# Editing an antibody against a Bowmanella HxlR-type protein

The surface our antibody covers is a run of helices and loops near the target's C-terminus, together with a small patch from earlier in the chain. The target is an HTH hxlR-type domain-containing protein from Bowmanella, and the binder is an Fv with a heavy chain (HC) and a light chain (LC).

Target: MKPCPLHQALNVIGDKWSLLLLRDLLQGPKRYSAFCEQEGIPTNILAARLKRLQEAGLLTKQPYQQQPVRYEYLLTAKGAALLPAIQKLAEWGMAYTDSSTPPEAFFSLTAAQVQKAQAS

Starting design: VH: QVQLVQSGAEVKKPGASVKVSCKASGYTFTSAFVSWVRQAPGQGLEWMGWIMFNSGRTSYNQKLQGRVTMTTDTSTSTAYMELRSLRSDDTAVYYCARGTEEQRSLLLYWGQGTLVTVSS VL: DIVMTQSPDSLAVSLGERATINCKSSQSLNEYFKWLDPLTWYQQKPGQPPKLLIYWASDRASGVPDRFSGSGSGTDFTLTISSLQAEDVAVYYCQSLLTRNRTFGQGTKLEIK

Structure prediction before any mutation:
Amino acid sequence: MKPCPLHQALNVIGDKWSLLLLRDLLQGPKRYSAFCEQEGIPTNILAARLKRLQEAGLLTKQPYQQQPVRYEYLLTAKGAALLPAIQKLAEWGMAYTDSSTPPEAFFSLTAAQVQKAQAS
Amino acid sequence: QVQLVQSGAEVKKPGASVKVSCKASGYTFTSAFVSWVRQAPGQGLEWMGWIMFNSGRTSYNQKLQGRVTMTTDTSTSTAYMELRSLRSDDTAVYYCARGTEEQRSLLLYWGQGTLVTVSS
Amino acid sequence: DIVMTQSPDSLAVSLGERATINCKSSQSLNEYFKWLDPLTWYQQKPGQPPKLLIYWASDRASGVPDRFSGSGSGTDFTLTISSLQAEDVAVYYCQSLLTRNRTFGQGTKLEIK
């Protein structure tokens, strides 16, 4: 019998930081130092989580500068497919916790729009 | 298709309050924002605020803060907007509008409008 | 607060000709979503509520004729009607979805010349 799909998803994204890193990439490509500025992610955790998410195929990196080569991170199609889940979690957080309101356009963003924008 | 049916026109005196209702019929997107927009005669559109239908969380136009209250009744699929301490410059057509489950912050569906006239 | 400024305030265009309406924001709309501008266009015909035409600067809403197109990025946006039809007589509004206050432009009235 195959494992529970929720259990399998949590094996990939079931820590505090993974979904926050993916959330940040919905804004566009991010350089290493730009992640989780409000939450203050520890540097060693950031490096390990980005590596793990890249190995899981949820994000990738690309050069934004050549001399010296510098990289920024962006979502893959697989990573972008998590957007509806992130939006639903944010909605739950707004309803049941003392939390801020994200930009309202966030709730009308689609995975297709993210991928279209990255391809241009 | 979602239809938004608003309560009828109202004539009020300065200092009174008005409460406009907005009932969704047919198919309902309960997780979308319900937005209220008004339009004074011969003028442009003015956003008043939104309410998240399920949670009741609100965001109001700062210009109207303290005079406006938005509520919902999930059992009847109805949103309400109450404007207090009415002035003659509150004379306007008041619209409710909402999005879909996928595009929650867009103003895709609009009510027919409710004329509120404030005169002495 | 973001101020949305439309130009012109009104225009008259002959049937079948191109109509162009501009919208300028007081600050860049692509600072939060680097690749995407959360700018919408609405059409309001006389005596009717507004109707969504364009979202994310260039995506047409369902059922909107392909003669309507949106373009631009950052601070400068354009709504174009490639071949004006009689039913396109309306007031057109742009709106930003970036800020907490969903600020509309002042509107542009489109008439037949």
């Amino acid at each position: 019998m195959k494992p529970c799909p929720l259990h399998q998803a949590l094996n990939v994204i079931g820590d505090k930081w993974s979904l926050l890193l993916l959330r940040d990439l919905l804004q566009g490509p991010k350089r290493y130092s730009a992640f989780c500025e409000q939450e203050g992610i520890p540097t060693n955790i950031l490096a390990a989580r980005l590596k793990r998410l890249q190995e899981a195929g949820l994000l990738t990196k690309q050069p934004y500068q050549q001399q010296p080569v510098r990289y920024e991170y962006l979502l893959t199609a697989k990573g972008a497919a998590l957007l509806p889940a992130i939006q639903k979690l944010a909605e739950w957080g707004m309803a049941y916790t003392d939390s801020s309101t994200p930009p309202e356009a966030f709730f009308s963003l689609t995975a297709a729009q993210v991928q279209k924008a990255q391809a241009s | 298709q979602v239809q938004l049916v608003q309560s009828g026109a109202e004539v009020k005196k300065p200092g009174a309050s008005v409460k406009v209702s907005c009932k969704a019929s047919g198919y309902t997107f309960t997780s979308a924002f319900v937005s209220w927009v008004r339009q004074a005669p011969g003028q442009g559109l003015e956003w008043m605020g939104w309410i998240m239908f399920n949670s009741g969380r609100t965001s109001y136009n700062q210009k109207l803060q303290g005079r406006v209250t938005m509520t919902t009744d999930t059992s009847t699929s109805t949103a309400y907007m109450e404007l207090r301490s009415l002035r003659s410059d509150d004379t306007a057509v008041y619209y409710c509008a909402r999005g879909t489950e996928e595009q929650r912050s867009l103003l895709l569906y609009w009510g027919q409008g409710t004329l509120v006239t404030v005169s002495s | 607060d973001i101020v949305m400024t439309q130009s012109p305030d009104s225009l008259a265009v002959s049937l079948g000709e191109r109509a162009t309406i501009n919208c300028k924001s007081s600050q860049s709309l692509n600072e939060y979503f680097k690749w995407l501008d959360p700018l919408t266009w609405y059409q309001q015909k006389p005596g009717q509520p507004p109707k969504l035409l364009i979202y994310w600067a260039s995506d047409r809403a369902s059922g909107v004729p392909d003669r309507f197109s949106g373009s631009g990025s950052g601070t400068d946006f354009t709504l174009t009607i490639s071949s004006l039809q009689a039913e396109d007589v309306a007031v057109y509004y742009c709106q930003s979805l970036l800020t907490r206050n969903r600020t509309f432009g002042q509107g542009t009235k489109l008439e037949i010349k």

Nothing here is measured in a lab: every structure and outcome is a computed prediction. Numbering runs sequentially along each chain. Binder residues carry HC or LC, and unmarked residues belong to the target.

## Glycine in place of LC Tyr32

This variant's predicted binding falls short of the starting design's. In CDR-L1, the tyrosine hydrogen-bonds to Gln27 and rests against Gln27 and Pro103. With glycine we get no reliable pose, so we can only infer that the ring's support is missed.

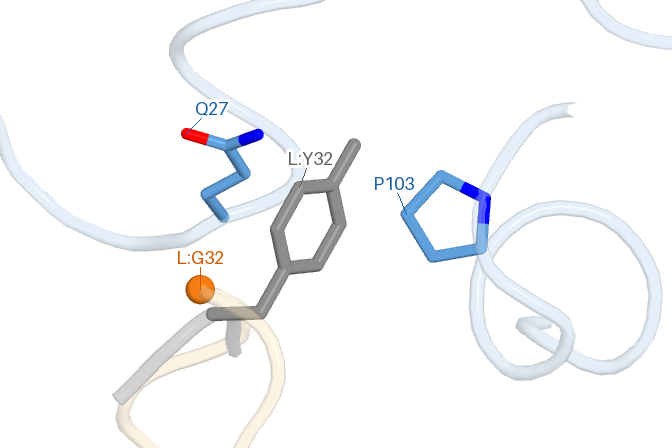
Glycine in place of LC Tyr32 near Gln27 and Pro103, with the old side chain gray, the new residue orange and the target blue. The close-ups each come from a single predicted structure, whose polar contacts are dashed; the text follows the consensus of the predictions, so the two can differ.

## Lysine in place of HC Arg57

The computed verdict is essentially unchanged binding, and we keep arginine. From CDR-H2 it hydrogen-bonds to Ser99, Thr101 and the backbone of Met94, whereas lysine only grazes Met94 and Ala95. New contacts elsewhere, including HC Trp50 against Met94, may compensate.

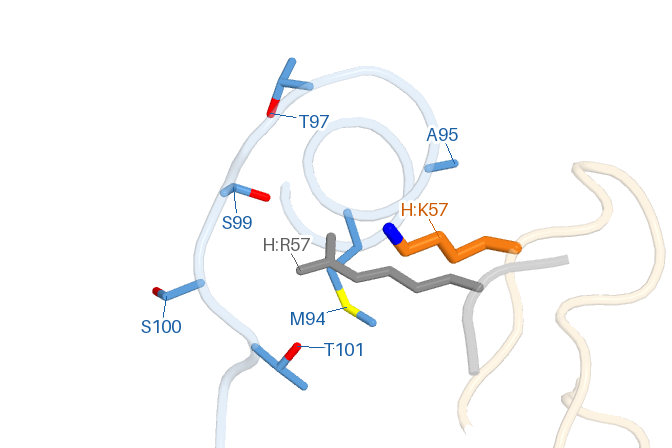
Lysine in place of HC Arg57, with Met94, Ala95, Thr97, Ser99, Ser100 and Thr101.

## Arginine in place of HC Gln103

Honestly, this looks like an improvement in predicted binding, and we carry it forward. The CDR-H3 glutamine only brushes the target, while arginine hydrogen-bonds to Gln113 and the backbone of Ser108. Its longer reach and hydrogen-bond donors plausibly suit these partners. LC Phe33 and LC Trp35 also pick up Leu26, though some other contacts lapse.

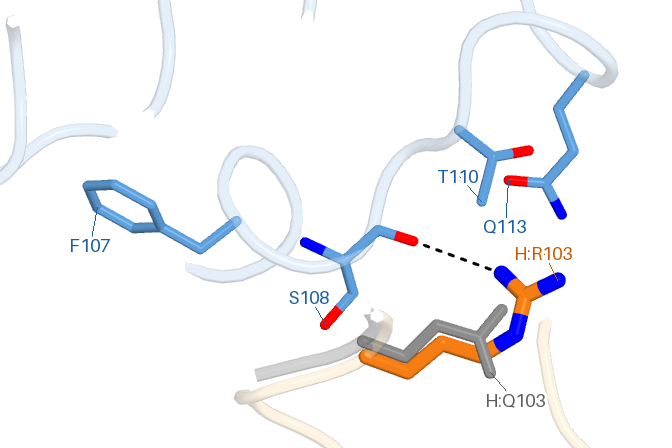
Arginine in place of HC Gln103, with Phe107, Ser108, Thr110 and Gln113.

## Serine in place of HC Asn54

The consequence for modelled complex formation? No real difference, so asparagine stays. It has no stable contact from its place in CDR-H2, and serine adds a hydrogen bond to Glu91. An extra bond evidently need not bring a gain.

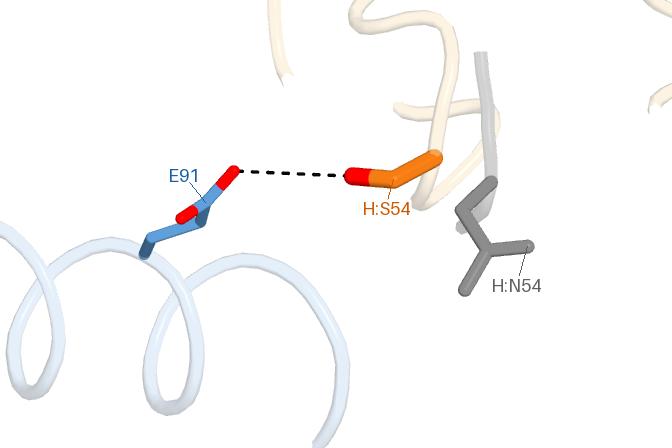
Serine in place of HC Asn54, beside Glu91.

## Methionine in place of HC Arg104

Judged against the best design so far, this edit greatly diminishes predicted binding. The CDR-H3 arginine forms a salt bridge with Glu91, leans on Phe107 and bonds through its backbone to Ser108. Methionine still packs against Glu91 and Phe107, but both polar links go. They seem to outweigh any repulsion between arginine and nearby Lys88.

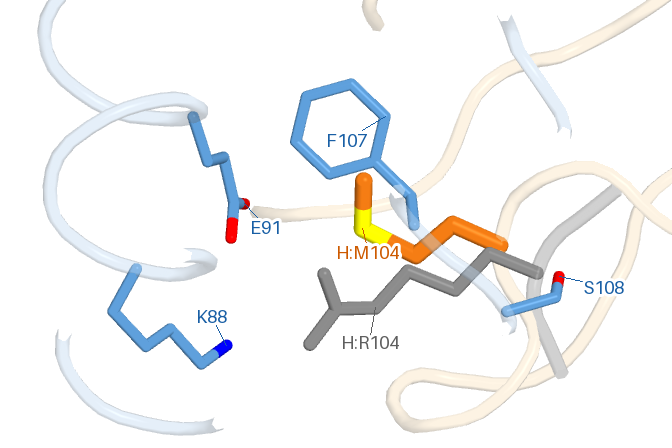
Methionine in place of HC Arg104, with Lys88, Glu91, Phe107 and Ser108.

## Leucine in place of LC Trp56

In the modelled complex, this variant binds far less favorably than the best design so far. The CDR-L2 tryptophan lies against Ala105 and Ser108, while leucine hardly reaches Ser108 and Gln113. The backbones of HC Arg104 and HC Ser105 also lose their bonds to Ser108, suggesting that the broad ring steadies this loop.

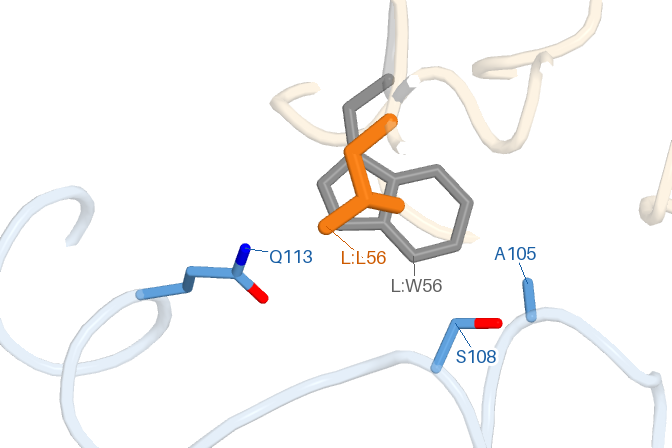
Leucine in place of LC Trp56, with Ala105, Ser108 and Gln113.

## Lysine in place of HC Glu102

This variant outperforms the best design so far in predicted binding, and we keep it. The CDR-H3 glutamate packs against Thr110; lysine merely skims Phe107 through Thr110, and HC Arg103 loses its bond to Ser108. The contacts don't explain the gain, though the charge reversal may matter.

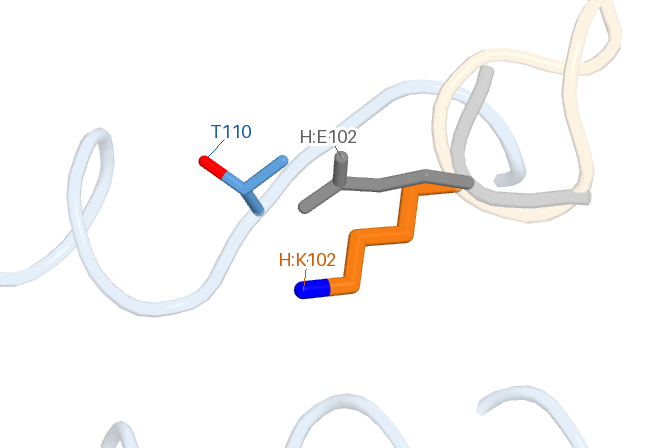
Lysine in place of HC Glu102, beside Thr110.

## Glutamate in place of LC Leu98

The verdict is little change in predicted binding, and leucine stays. It scarcely meets Glu104 from CDR-L3, and glutamate makes no lasting contact, as we might expect at the rim of an interface.

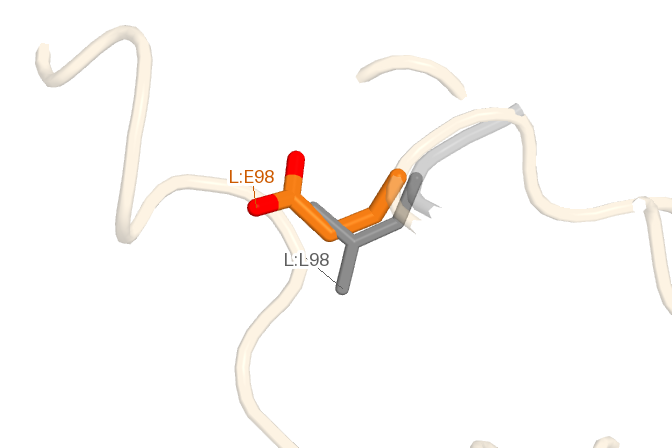
Glutamate in place of LC Leu98, with no target residue close enough to draw.

## Tryptophan in place of HC Arg103

This looks like a step backward for predicted binding. In the best design so far, arginine only lightly touches Phe107, Ser108, Thr110 and Gln113. Tryptophan packs against Thr110, but LC Tyr32 loses its bond to Gln27 and LC Phe33 leaves Pro103. Perhaps the rigid ring shifts how the antibody sits.

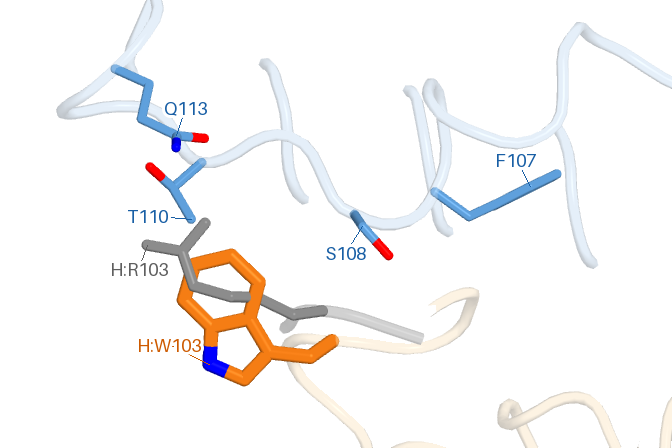
Tryptophan in place of HC Arg103, with Phe107, Ser108, Thr110 and Gln113.

## Asparagine in place of HC Ser55

For computed complex formation, the result is a loss. Both side chains sit against Ala95 from CDR-H2, and elsewhere LC Phe33 loses Pro103. The larger amide may fit less comfortably, but the contacts offer no clear explanation.

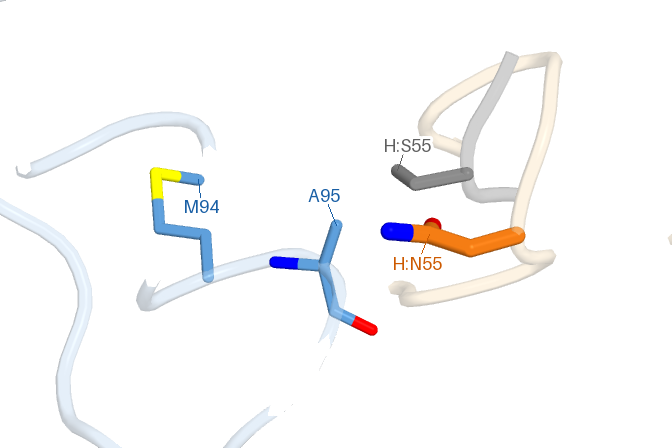
Asparagine in place of HC Ser55, with Met94 and Ala95.

## Methionine in place of HC Glu101

Against the best design so far, this edit weakens predicted binding. The CDR-H3 glutamate forms a salt bridge with Lys88, while neutral methionine finds no steady partner. HC Arg104 also slips off Phe107. The lost charge pair is a likely cause.

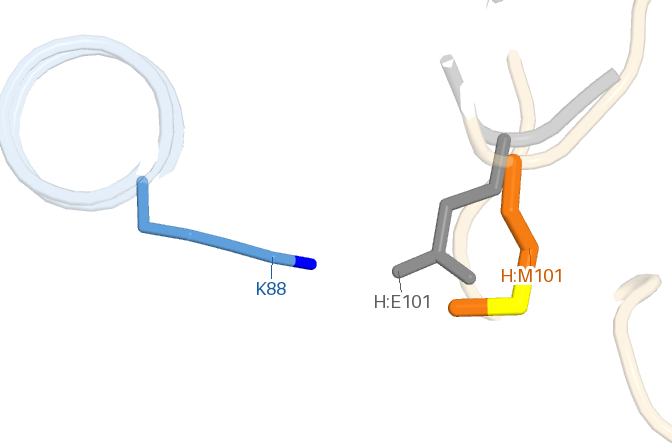
Methionine in place of HC Glu101, near Lys88.

## Asparagine in place of HC Arg103

In the model, this variant binds far less favorably than the best design so far. Arginine's light contacts shrink to a glancing touch on Ser108, and the bond from HC Arg104 to Ser108 disappears, as does that from LC Tyr32 to Gln27. Taking glutamine, tryptophan and asparagine together, we can infer that this position prefers length, flexibility and positive charge.

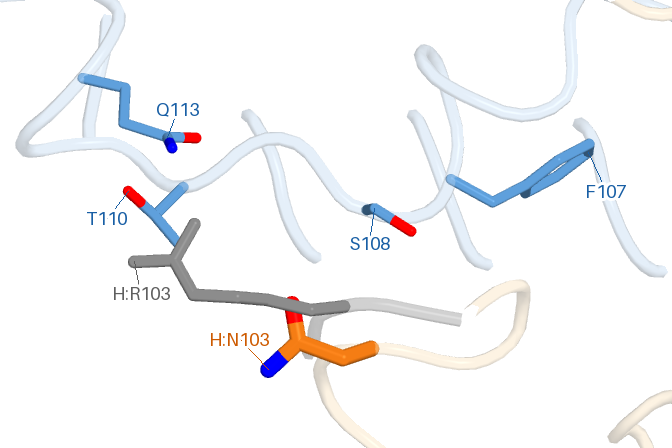
Asparagine in place of HC Arg103, with Phe107, Ser108, Thr110 and Gln113.

## Tyrosine in place of LC Phe33

This variant's predicted binding surpasses the best design so far, and we carry it forward. In CDR-L1, either ring packs against Leu26, Pro103, Ala105 and Leu109, but tyrosine trades Phe106 for Gln27. HC Arg103 also regains its bond to Ser108. The hydroxyl shows no hydrogen bond of its own, so the benefit may come from how the ring settles.

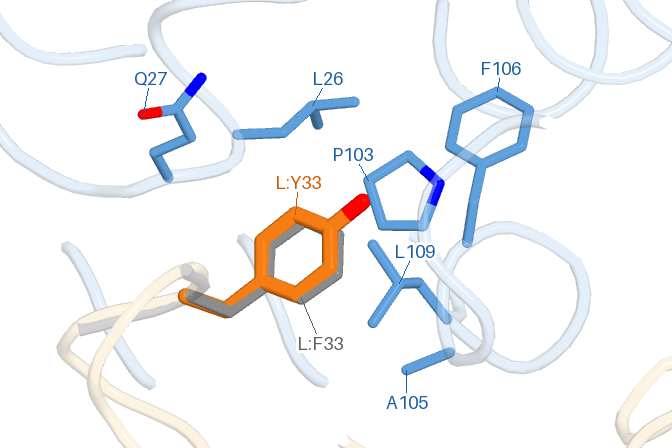
Tyrosine in place of LC Phe33, with Leu26, Gln27, Pro103, Ala105, Phe106 and Leu109.

## Tyrosine in place of HC Phe33

The verdict here is greatly reduced predicted binding. The CDR-H1 phenylalanine packs against Phe107, which tyrosine only just reaches, and HC Arg103 loses its bond to Gln113. This nonpolar spot may have neither room nor a partner for a hydroxyl. Notice how the same substitution fares oppositely in the two chains.

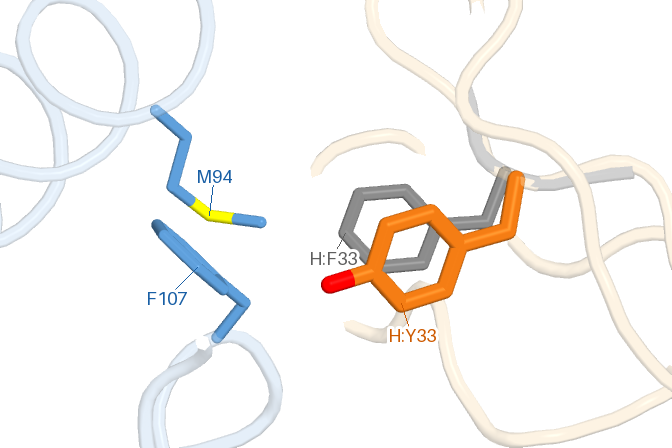
Tyrosine in place of HC Phe33, with Met94 and Phe107.

## Lysine in place of LC Thr99

For predicted binding, this looks like a wash, and threonine stays. It grazes Glu104 from CDR-L3, while lysine makes a backbone-to-backbone hydrogen bond there. No salt bridge appears, and LC Tyr33 loses Pro103, which may offset the new bond.

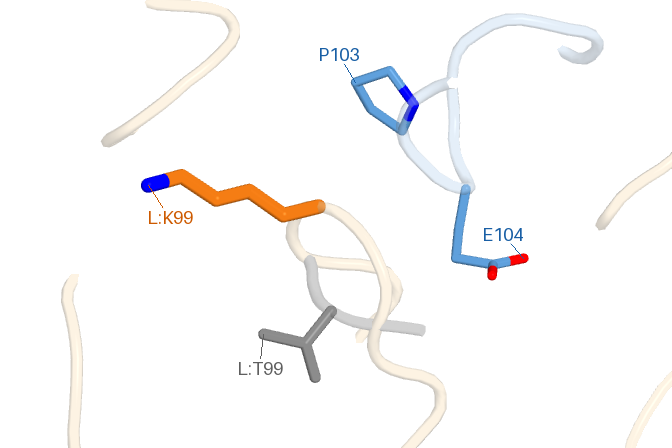
Lysine in place of LC Thr99 near Pro103 and Glu104, with the old binder laid onto the new pose.

## The resulting design

The best design overall has lysine in place of HC Glu102, arginine in place of HC Gln103 and tyrosine in place of LC Phe33. It is predicted to bind far better than the start, with a confidently modelled interface.

Final design: VH: QVQLVQSGAEVKKPGASVKVSCKASGYTFTSAFVSWVRQAPGQGLEWMGWIMFNSGRTSYNQKLQGRVTMTTDTSTSTAYMELRSLRSDDTAVYYCARGTEKRRSLLLYWGQGTLVTVSS VL: DIVMTQSPDSLAVSLGERATINCKSSQSLNEYYKWLDPLTWYQQKPGQPPKLLIYWASDRASGVPDRFSGSGSGTDFTLTISSLQAEDVAVYYCQSLLTRNRTFGQGTKLEIK

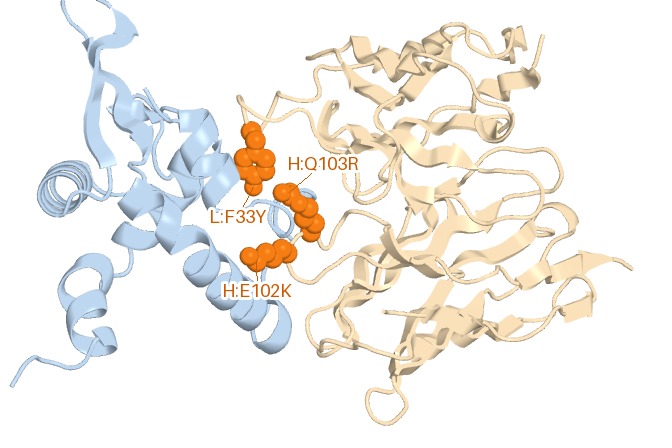
The whole final complex, with the target pale blue, the binder pale orange and the changed side chains as orange spheres.

## What this target wants

The predictions favor long, positively charged side chains in CDR-H3: HC Arg104 paired with Glu91, HC Arg103 reaching Ser108 and Gln113, and HC Lys102, whose role is unclear. They also favor keeping HC Glu101 acidic, although its bridge to Lys88 is not evident in the final model.

Around that loop, they favor aromatic rings: HC Phe33 on Phe107, LC Trp56 on Ala105 and Ser108, and LC Tyr32 and LC Tyr33 by Gln27 and Pro103. HC Trp50, HC Ser105, LC Trp35 and LC Arg102 also hold the modelled interface, but no trial edits them.

The predictions argue against shrinking LC Tyr32 or LC Trp56, adding a hydroxyl to HC Phe33, or enlarging HC Ser55 to asparagine. They likewise disfavor neutralizing HC Glu101 or HC Arg104, and putting a short amide or bulky ring at HC position 103. HC positions 54 and 57 and LC positions 98 and 99 tolerate the edits tried, without a predicted gain.